Target, immunity protein 50 of a Pseudomonas polymorphic toxin system: MSNLNSYPDASELFEFFCTEPSFFDGEKGHFAYEISVGSEGVLIFSFSVVEGWVQTVLKFKDNVVTKFLSEGISEVWISTGTDNALCARGGFNGSTVALRLRVYPDLCIDWSILED

Starting nanobody (numbered sequentially, not by an antibody scheme): QVQLVETGGGLVQTGGSLRLSCKASGRTSDIGVVGWFRQAPGKERDFVAKISWSDGITTYADSVKGRFTISRDNASNMVYLLMNNLKPEDTAVYYCAADRVPSSYFNSPEDYDYWGQGTQVTVSS

Computed backbone of the complex, before any changes:
Amino acid sequence: MSNLNSYPDASELFEFFCTEPSFFDGEKGHFAYEISVGSEGVLIFSFSVVEGWVQTVLKFKDNVVTKFLSEGISEVWISTGTDNALCARGGFNGSTVALRLRVYPDLCIDWSILED
Amino acid sequence: QVQLVETGGGLVQTGGSLRLSCKASGRTSDIGVVGWFRQAPGKERDFVAKISWSDGITTYADSVKGRFTISRDNASNMVYLLMNNLKPEDTAVYYCAADRVPSSYFNSPEDYDYWGQGTQVTVSS
């Protein structure tokens, strides 16, 4: 288990998610963001700076549609261009884990684990 | 790598009280919220109560509000569920569950990554 080497600051995350964190714990470096998706859905994005994990949870009408957590994340960044995306990357045991998360104009959650 | 162990279950008469305990061990830095769920025979696992680890904010299912009290002792890594005025419909296996961060949206079993083995509570007529 290792901390994040790099991650966006609070203003960058506010710009990306258009909201303040729904939860923050300074000792653990835990952050959570709750983003409405349509009228009935919510994305819960959370991570730990100290513990190096990232999680996405998508719920619709109180039901979990997808839930994925990865430990071993070393970097989180916001990729700018045609579409802004939050990206995360990590590796362990000969594999690379990656997240690409777009919330605008439409939600896309793209997790992958590929052998190196 | 969080272990949760429930104790305190048993047989009690209608109107009685029990206190359940949940001991957390292992990687306890992963605990941001602890919840209690219960499962009656032939039914799904239902939300009972939860407590935020850092700030102590509690949430209760409507069916137990006013009768059950959830509390925590961070120094001992313990969470308690005090159950008063028990009714036969409270009969179930009670499970302690935990997750890394609290959310007002985390009221379903699928929201929680860590689980105990369960403890049986039986309320007789």
């Amino acid at each position: 288990m290792s901390n994040l080497n790099s991650y966006p600051d609070a203003s960058e995350l506010f710009e990306f998610f258009c909201t303040e964190p729904s939860f923050f714990d300074g000792e653990k470096g835990h952050f959570a963001y709750e983003i409405s998706v349509g009228s009935e859905g919510v994305l819960i994005f959370s991570f730990s700076v100290v513990e190096g994990w990232v999680q996405t949870v998508l719920k619709f009408k109180d039901n979990v549609v997808t839930k994925f957590l990865s430990e071993g994340i070393s970097e989180v960044w916001i990729s700018t261009g045609t579409d802004n995306a939050l990206c995360a990357r990590g590796g362990f045991n000969g594999s690379t884990v990656a997240l690409r998360l777009r919330v605008y104009p439409d939600l896309c959650i793209d997790w992958s684990i590929l052998e190196d | 790598q969080v272990q949760l162990v429930e104790t305190g279950g048993g047989l009690v008469q209608t109107g009685g009280s029990l206190r359940l305990s949940c001991k957390a061990s292992g990687r306890t830095s992963d605990i941001g919220v602890v919840g209690w769920f219960r499962q009656a025979p032939g039914k799904e696992r239902d939300f009972v109560a939860k407590i935020s680890w850092s700030d102590g904010i509690t949430t209760y299912a409507d069916s137990v509000k006013g009768r059950f009290t959830i509390s925590r002792d961070n120094a001992s890594n313990m969470v308690y569920l005090l159950m008063n005025n028990l009714k036969p419909e409270d009969t179930a296996v009670y499970y302690c569950a935990a997750d890394r961060v609290p959310s007002s949206y985390f009221n379903s079993p699928e929201d929680y990554d860590y689980w105990g083995q369960g403890t049986q509570v039986t309320v007789s007529s």

All structures and effects described here came from computation, and none was measured experimentally.

## Round 1: positions 103 and 112

Ser103→Glu + Tyr112→Ala, both in CDR3, was expected to reduce affinity sharply relative to the starting design, the initial reference. Ser103 had hydrogen-bonded to the target's Glu34, while Tyr112 only grazed target Lys67. The variant could not be placed reliably on the target. Putting a carboxylate beside Glu34 plausibly turned a hydrogen bond into repulsion, although losing the tyrosine may also have unsettled the loop.

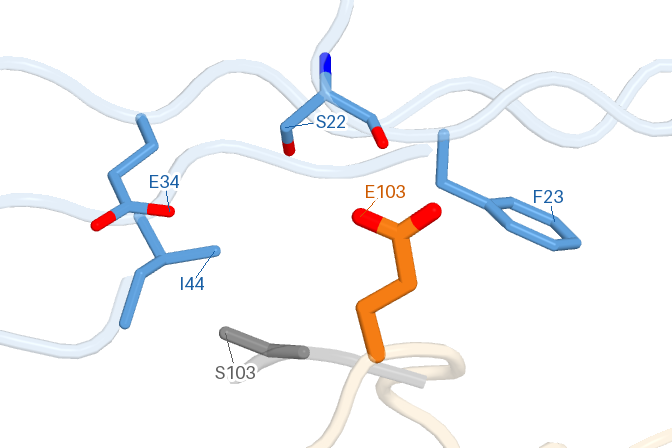
Ser103→Glu near target Phe23, Glu34 and Ile44, with the old side chain gray, the new one orange and target residues blue. The close-ups each come from a single predicted structure, whose polar contacts are dashed; some don't hold up in repeat predictions, and the text doesn't count them.

## Round 2: positions 108 and 113

Ser108→Asn + Asp113→Ser in CDR3 was expected to enhance affinity, and the variant became the reference. Asn108 preserved the serine's hydrogen bond to the backbone of target Asp62 and also bonded to its side chain, as suits a longer amide donor. Ser113 replaced a salt bridge to target Lys67 with a hydrogen bond. Binder Asp99 also paired with that lysine, so the charge at 113 may have been dispensable.

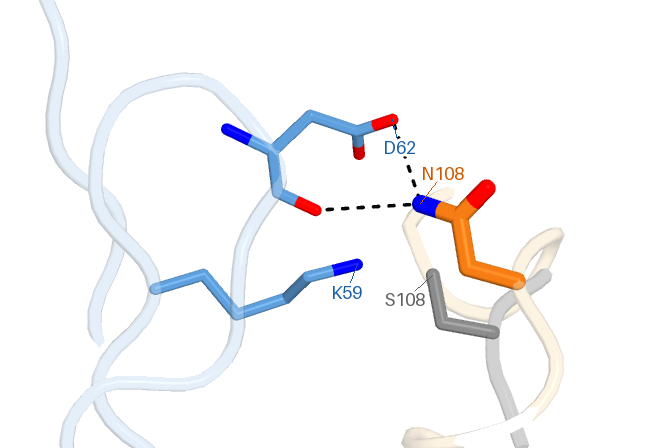
Ser108→Asn with target Lys59 and Asp62.

## Round 3: positions 27 and 99

Arg27→Gln + Asp99→Glu was expected to enhance affinity as well, and both substitutions were carried forward. In CDR1, Gln27 gave up the arginine's salt bridge to target Glu71 and found no stable partner. In CDR3, Glu99 kept the salt bridge to target Lys67 and added a hydrogen bond to Gln55, presumably helped by its extra methylene.

Binder Val101 also shifted its packing from target Trp53 to Ala32, and binder Glu110 gained a backbone hydrogen bond to Lys67. The contacts pointed toward Glu99 as the useful change, but it was not tested alone.

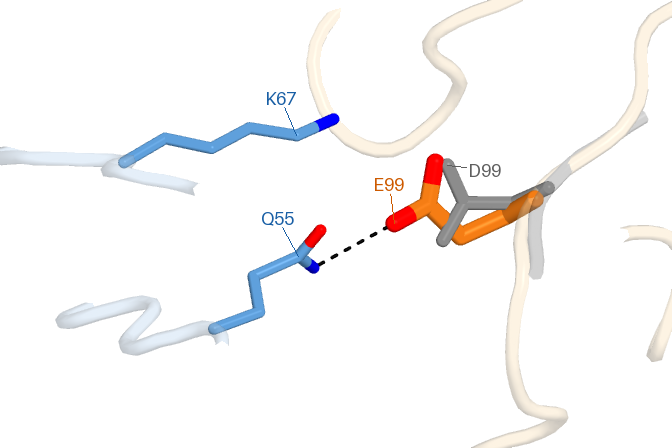
Asp99→Glu with target Gln55 and Lys67.

## Round 4: positions 99 and 105

With Glu99→Asp + Tyr105→Phe, affinity was expected to fall steeply, so the reference stayed. Asp99 still paired with target Lys67 but lost Gln55, and the previous round's changes at binder Val101 and Glu110 were reversed. Phe105, also in CDR3, lay against target Glu34 and Val42 and made a backbone hydrogen bond to Lys59, just as the tyrosine had. This implicated the shorter acid, though the missing hydroxyl could have carried a cost that the contacts did not reveal.

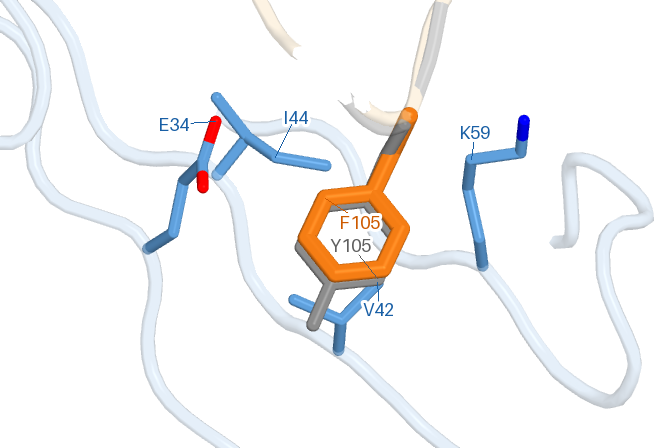
Tyr105→Phe among target Glu34, Val42, Ile44 and Lys59.

## Round 5: positions 54 and 99

Ser54→Tyr + Glu99→Leu was expected to reduce affinity greatly and was dropped. No dependable binding mode emerged. Leucine could offer neither the hydrogen bond to target Gln55 nor the salt bridge to Lys67 that Glu99 had made. Ser54 in CDR2 had only brushed target Phe23 and Asp25, and a bulky ring there may have crowded the edge of the interface.

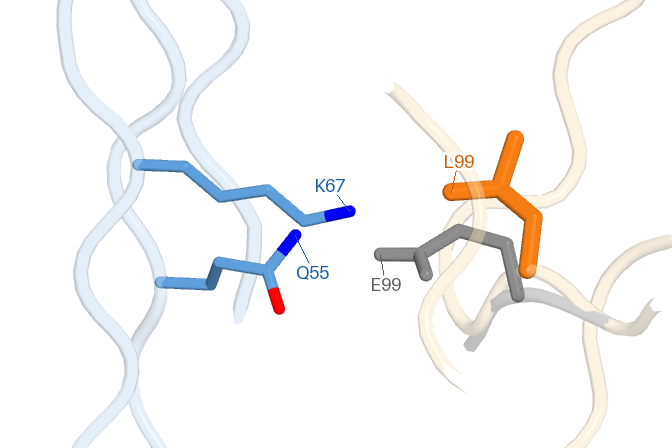
Glu99→Leu laid onto the earlier design's pose, with target Gln55 and Lys67.

## Round 6: positions 29 and 102

A large loss of affinity was expected from Ser29→Glu + Pro102→Leu, and neither was kept. Ser29 in CDR1 had hydrogen-bonded to target Glu51, whereas Glu29 pressed a like charge against it. Leu102 in CDR3 still contacted target Phe23 but lacked proline's backbone rigidity. New contacts appeared from binder Ser54, Arg100 and Ser104 to target Asp25, His30 and Glu34, respectively, yet apparently did not make up for the repulsion or a looser loop.

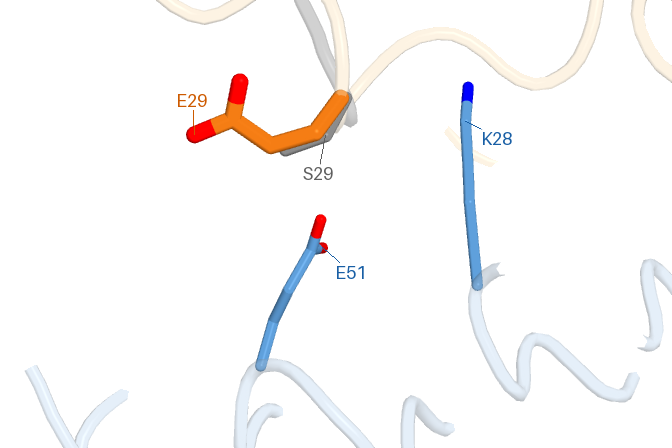
Ser29→Glu with target Lys28 and Glu51.

## Round 7: positions 30 and 108

Asp30→Arg + Asn108→Asp was expected to reduce affinity, leaving the reference unchanged. Asp30 in CDR1 had sat uncomfortably near the target's Glu51 and Glu71, and arginine replaced that mismatch with a salt bridge to Glu71. Asp108 formed a salt bridge to target Lys59 but lost the asparagine's hydrogen bonds to Asp62. One reading is that those bonds were worth more than exposed ion pairs, which compete with water.

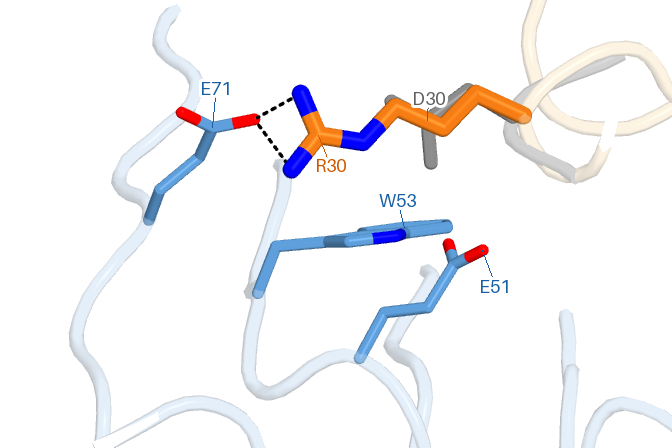
Asp30→Arg with target Glu51, Trp53 and Glu71.

## Round 8: positions 100 and 103

Arg100→Lys + Ser103→Tyr was expected to reduce affinity severely and was discarded. Arg100 in CDR3 had rested on target Trp53 and Leu69 while forming a salt bridge with Glu71. The variant's placement was too uncertain to assign new contacts. Lysine retains the charge but lacks the flat guanidinium group suited to an aromatic neighbor, and tyrosine may have been too large for the serine's spot beside target Glu34.

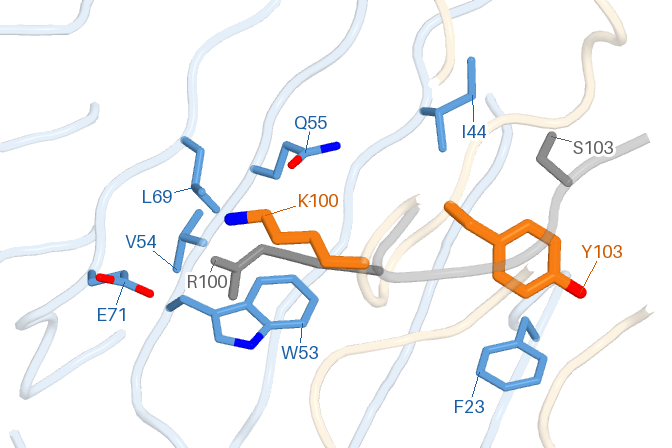
Arg100→Lys + Ser103→Tyr laid onto the earlier design's pose, with target Phe23, Ile44, Trp53, Leu69 and Glu71.

## Round 9: positions 103 and 111

For Ser103→Tyr + Asp111→Tyr, the expectation was again much lower affinity, and the reference stood. Asp111 in CDR3 had made a salt bridge to target Lys59 and a backbone hydrogen bond to Lys67, and tyrosine could not supply that charge. Like the earlier variants that replaced Ser103, this one had no convincing docked structure. That suggested a need for a small partner for target Glu34, although another substitution was present each time.

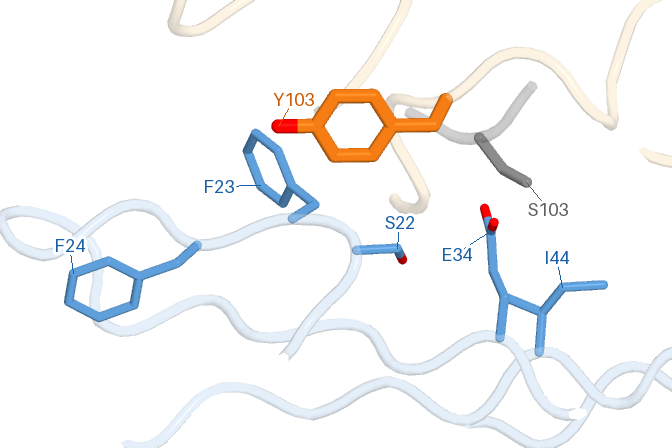
Ser103→Tyr laid onto the earlier design's pose, with target Phe23, Glu34 and Ile44.

## Round 10: positions 108 and 111

Asn108→Ser + Asp111→Leu was expected to weaken affinity substantially and was not adopted. The model could not settle on a binding orientation. Serine at 108 had been compatible with the starting interface, where it bonded to the backbone of target Asp62, so Leu111 was the likelier cause. Like tyrosine, it removed the negative charge facing target Lys59.

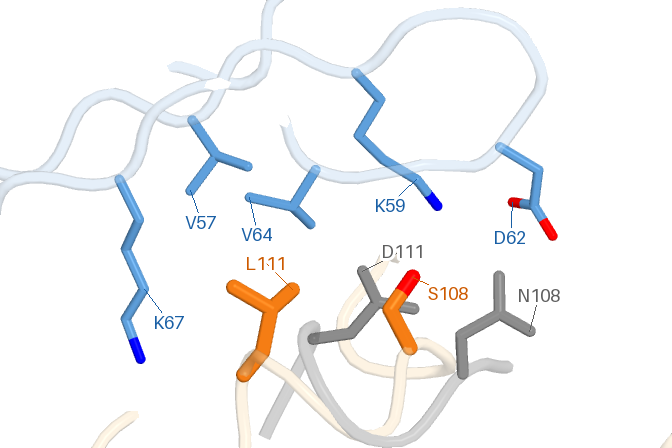
Asn108→Ser + Asp111→Leu with target Lys59, Asp62, Val64 and Lys67.

## Round 11: positions 102 and 106

Pro102→Tyr + Phe106→Asn was expected to reduce affinity by a wide margin, so it was set aside. These CDR3 positions had provided hydrophobic packing, Pro102 against target Phe23 and Phe106 against Ile44, and the variant yielded no trustworthy complex. A small amide would be a poor cover for isoleucine, while replacing the proline may again have disturbed the loop's shape.

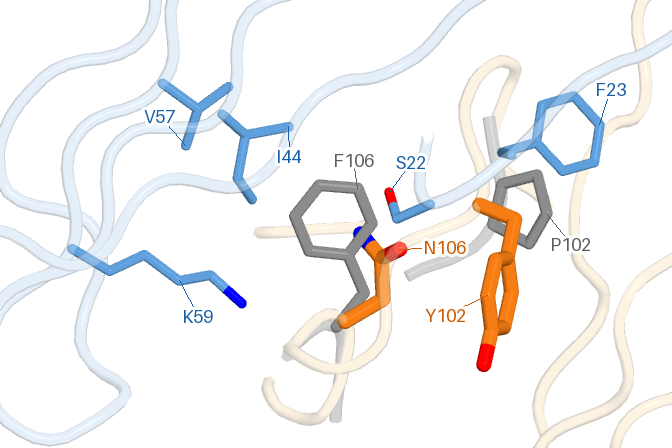
Pro102→Tyr + Phe106→Asn with target Phe23, Ile44 and Val57.

## Round 12: positions 30 and 110

Asp30→Ser + Glu110→Asp was expected to enhance affinity and became the new reference. Ser30 removed the negative charge near target Glu51 and Glu71 and hydrogen-bonded to Glu51. Asp110 in CDR3 behaved like the glutamate, lying against target Val64 and making a backbone hydrogen bond to Lys67. The gain therefore probably came from position 30, and it occurred even though binder Glu99 lost its salt bridge to Lys67.

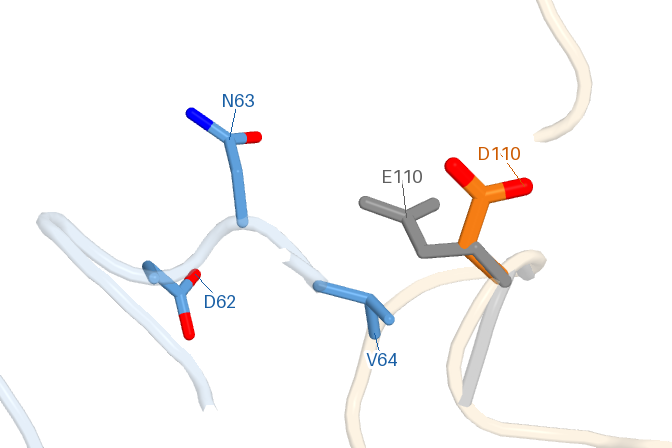
Glu110→Asp with target Asp62, Asn63 and Val64.

## Round 13: positions 106 and 110

Affinity was expected to drop markedly with Phe106→Glu + Asp110→Thr, which was rejected. No credible arrangement on the target was found. Glu106 put a charge where the phenyl ring had covered target Ile44, consistent with the trouble seen when asparagine occupied that position. A β-branched threonine might also have disturbed the backbone bond from position 110 to target Lys67.

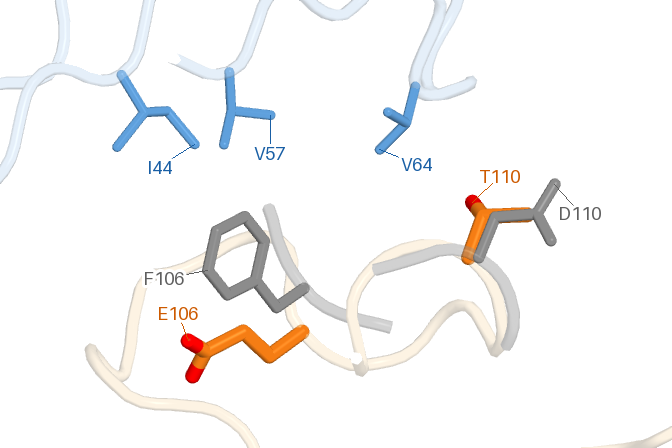
Phe106→Glu + Asp110→Thr with target Ile44, Val57 and Val64.

## Round 14: positions 100 and 110

Arg100→Tyr + Asp110→Tyr was expected to reduce affinity, and the reference was retained. Tyr100 still lay on target Trp53 and Leu69 but reached Glu71 with a hydrogen bond instead of a salt bridge. Tyr110 preserved the contacts with target Val64 and Lys67, and binder Val101 regained Trp53. With the packing largely intact, the lost charge at 100 was a plausible explanation.

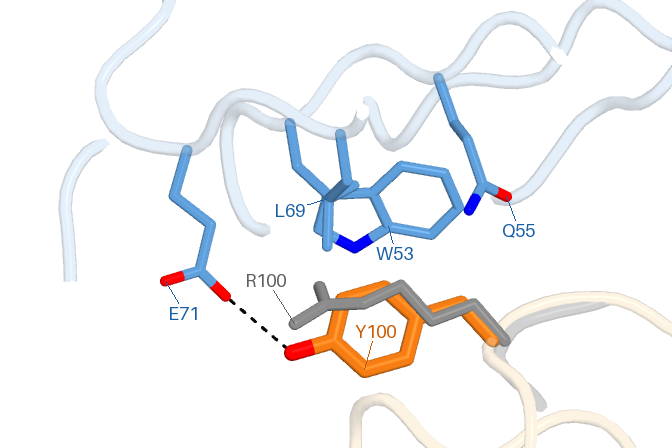
Arg100→Tyr with target Trp53, Gln55, Leu69 and Glu71.

## Round 15: positions 99 and 100

Glu99→Asp + Arg100→Val was expected to reduce affinity heavily and was not kept. Val100 touched target Trp53 and Leu69 but offered nothing to Glu71. Asp99 both bonded to target Gln55 and paired with Lys67 this time, so glutamate's length was not strictly needed to reach Gln55. Binder Phe106 gained packing against target Val57, but binder Asp110 and Ser113 lost their hydrogen bonds to Lys67. Those losses, together with the abandoned Glu71, probably outweighed the gains.

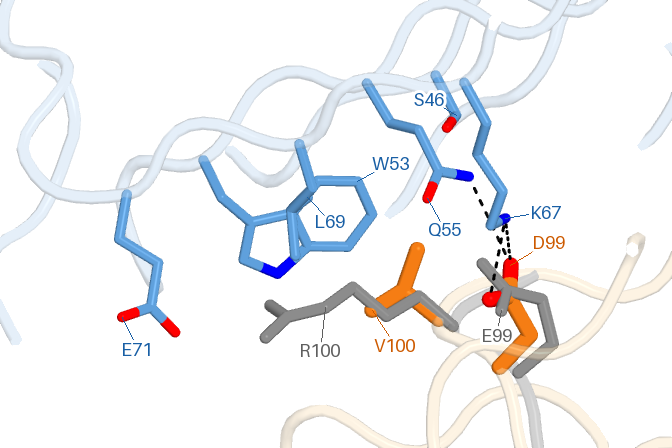
Glu99→Asp + Arg100→Val with target Trp53, Gln55, Lys67, Leu69 and Glu71.

## The resulting design

The best design came from round 12 and carried Arg27→Gln + Asp30→Ser + Asp99→Glu + Ser108→Asn + Glu110→Asp + Asp113→Ser. Its interface was modelled with confidence, and it was expected to have much higher affinity than the starting nanobody.

Final sequence: QVQLVETGGGLVQTGGSLRLSCKASGQTSSIGVVGWFRQAPGKERDFVAKISWSDGITTYADSVKGRFTISRDNASNMVYLLMNNLKPEDTAVYYCAAERVPSSYFNNPDDYSYWGQGTQVTVSS

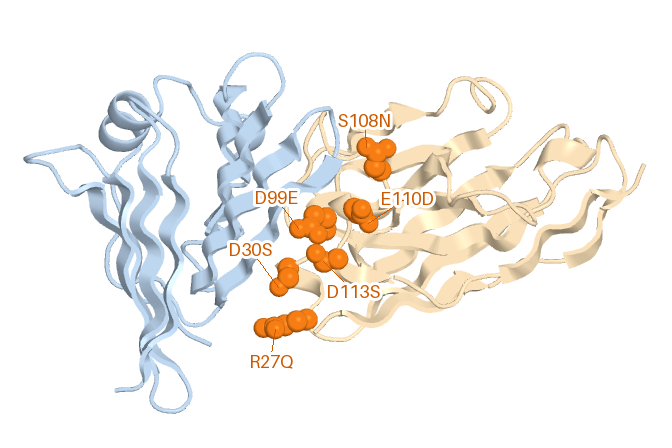
The final complex, with the target pale blue, the binder pale orange and the side chains that differ from the start as orange spheres.

## What the predictions favored

Because substitutions came in pairs, the preferences at individual positions remain inferences. CDR3 carried most of the interface. The predictions favored Arg100, which combined packing on target Trp53 and Leu69 with a charge for Glu71. They also favored nonpolar cover for the exposed strands: Val101 and Pro102 on target Phe23, Tyr105 on Val42, and Phe106 on Ile44.

Around that core, the preferred partners were Glu99 for target Gln55, a small Ser103 for Glu34, a neutral Asn108 for Asp62, and an acidic Asp111 for Lys59. Target Lys67 was held by backbone bonds from binder residues 110 and 111 and by Ser113. In CDR1, Ser29 and Ser30 suited target Glu51, while the backbone at 29 and 31 bonded to target Lys28.

The predictions argued against acids beside target Glu34 or Glu51, bulk at 103, polar residues at 106, and replacing Arg100, Pro102 or Asp111. Extra salt bridges were no guarantee of higher predicted affinity, and each improved design gave one up while gaining a hydrogen bond.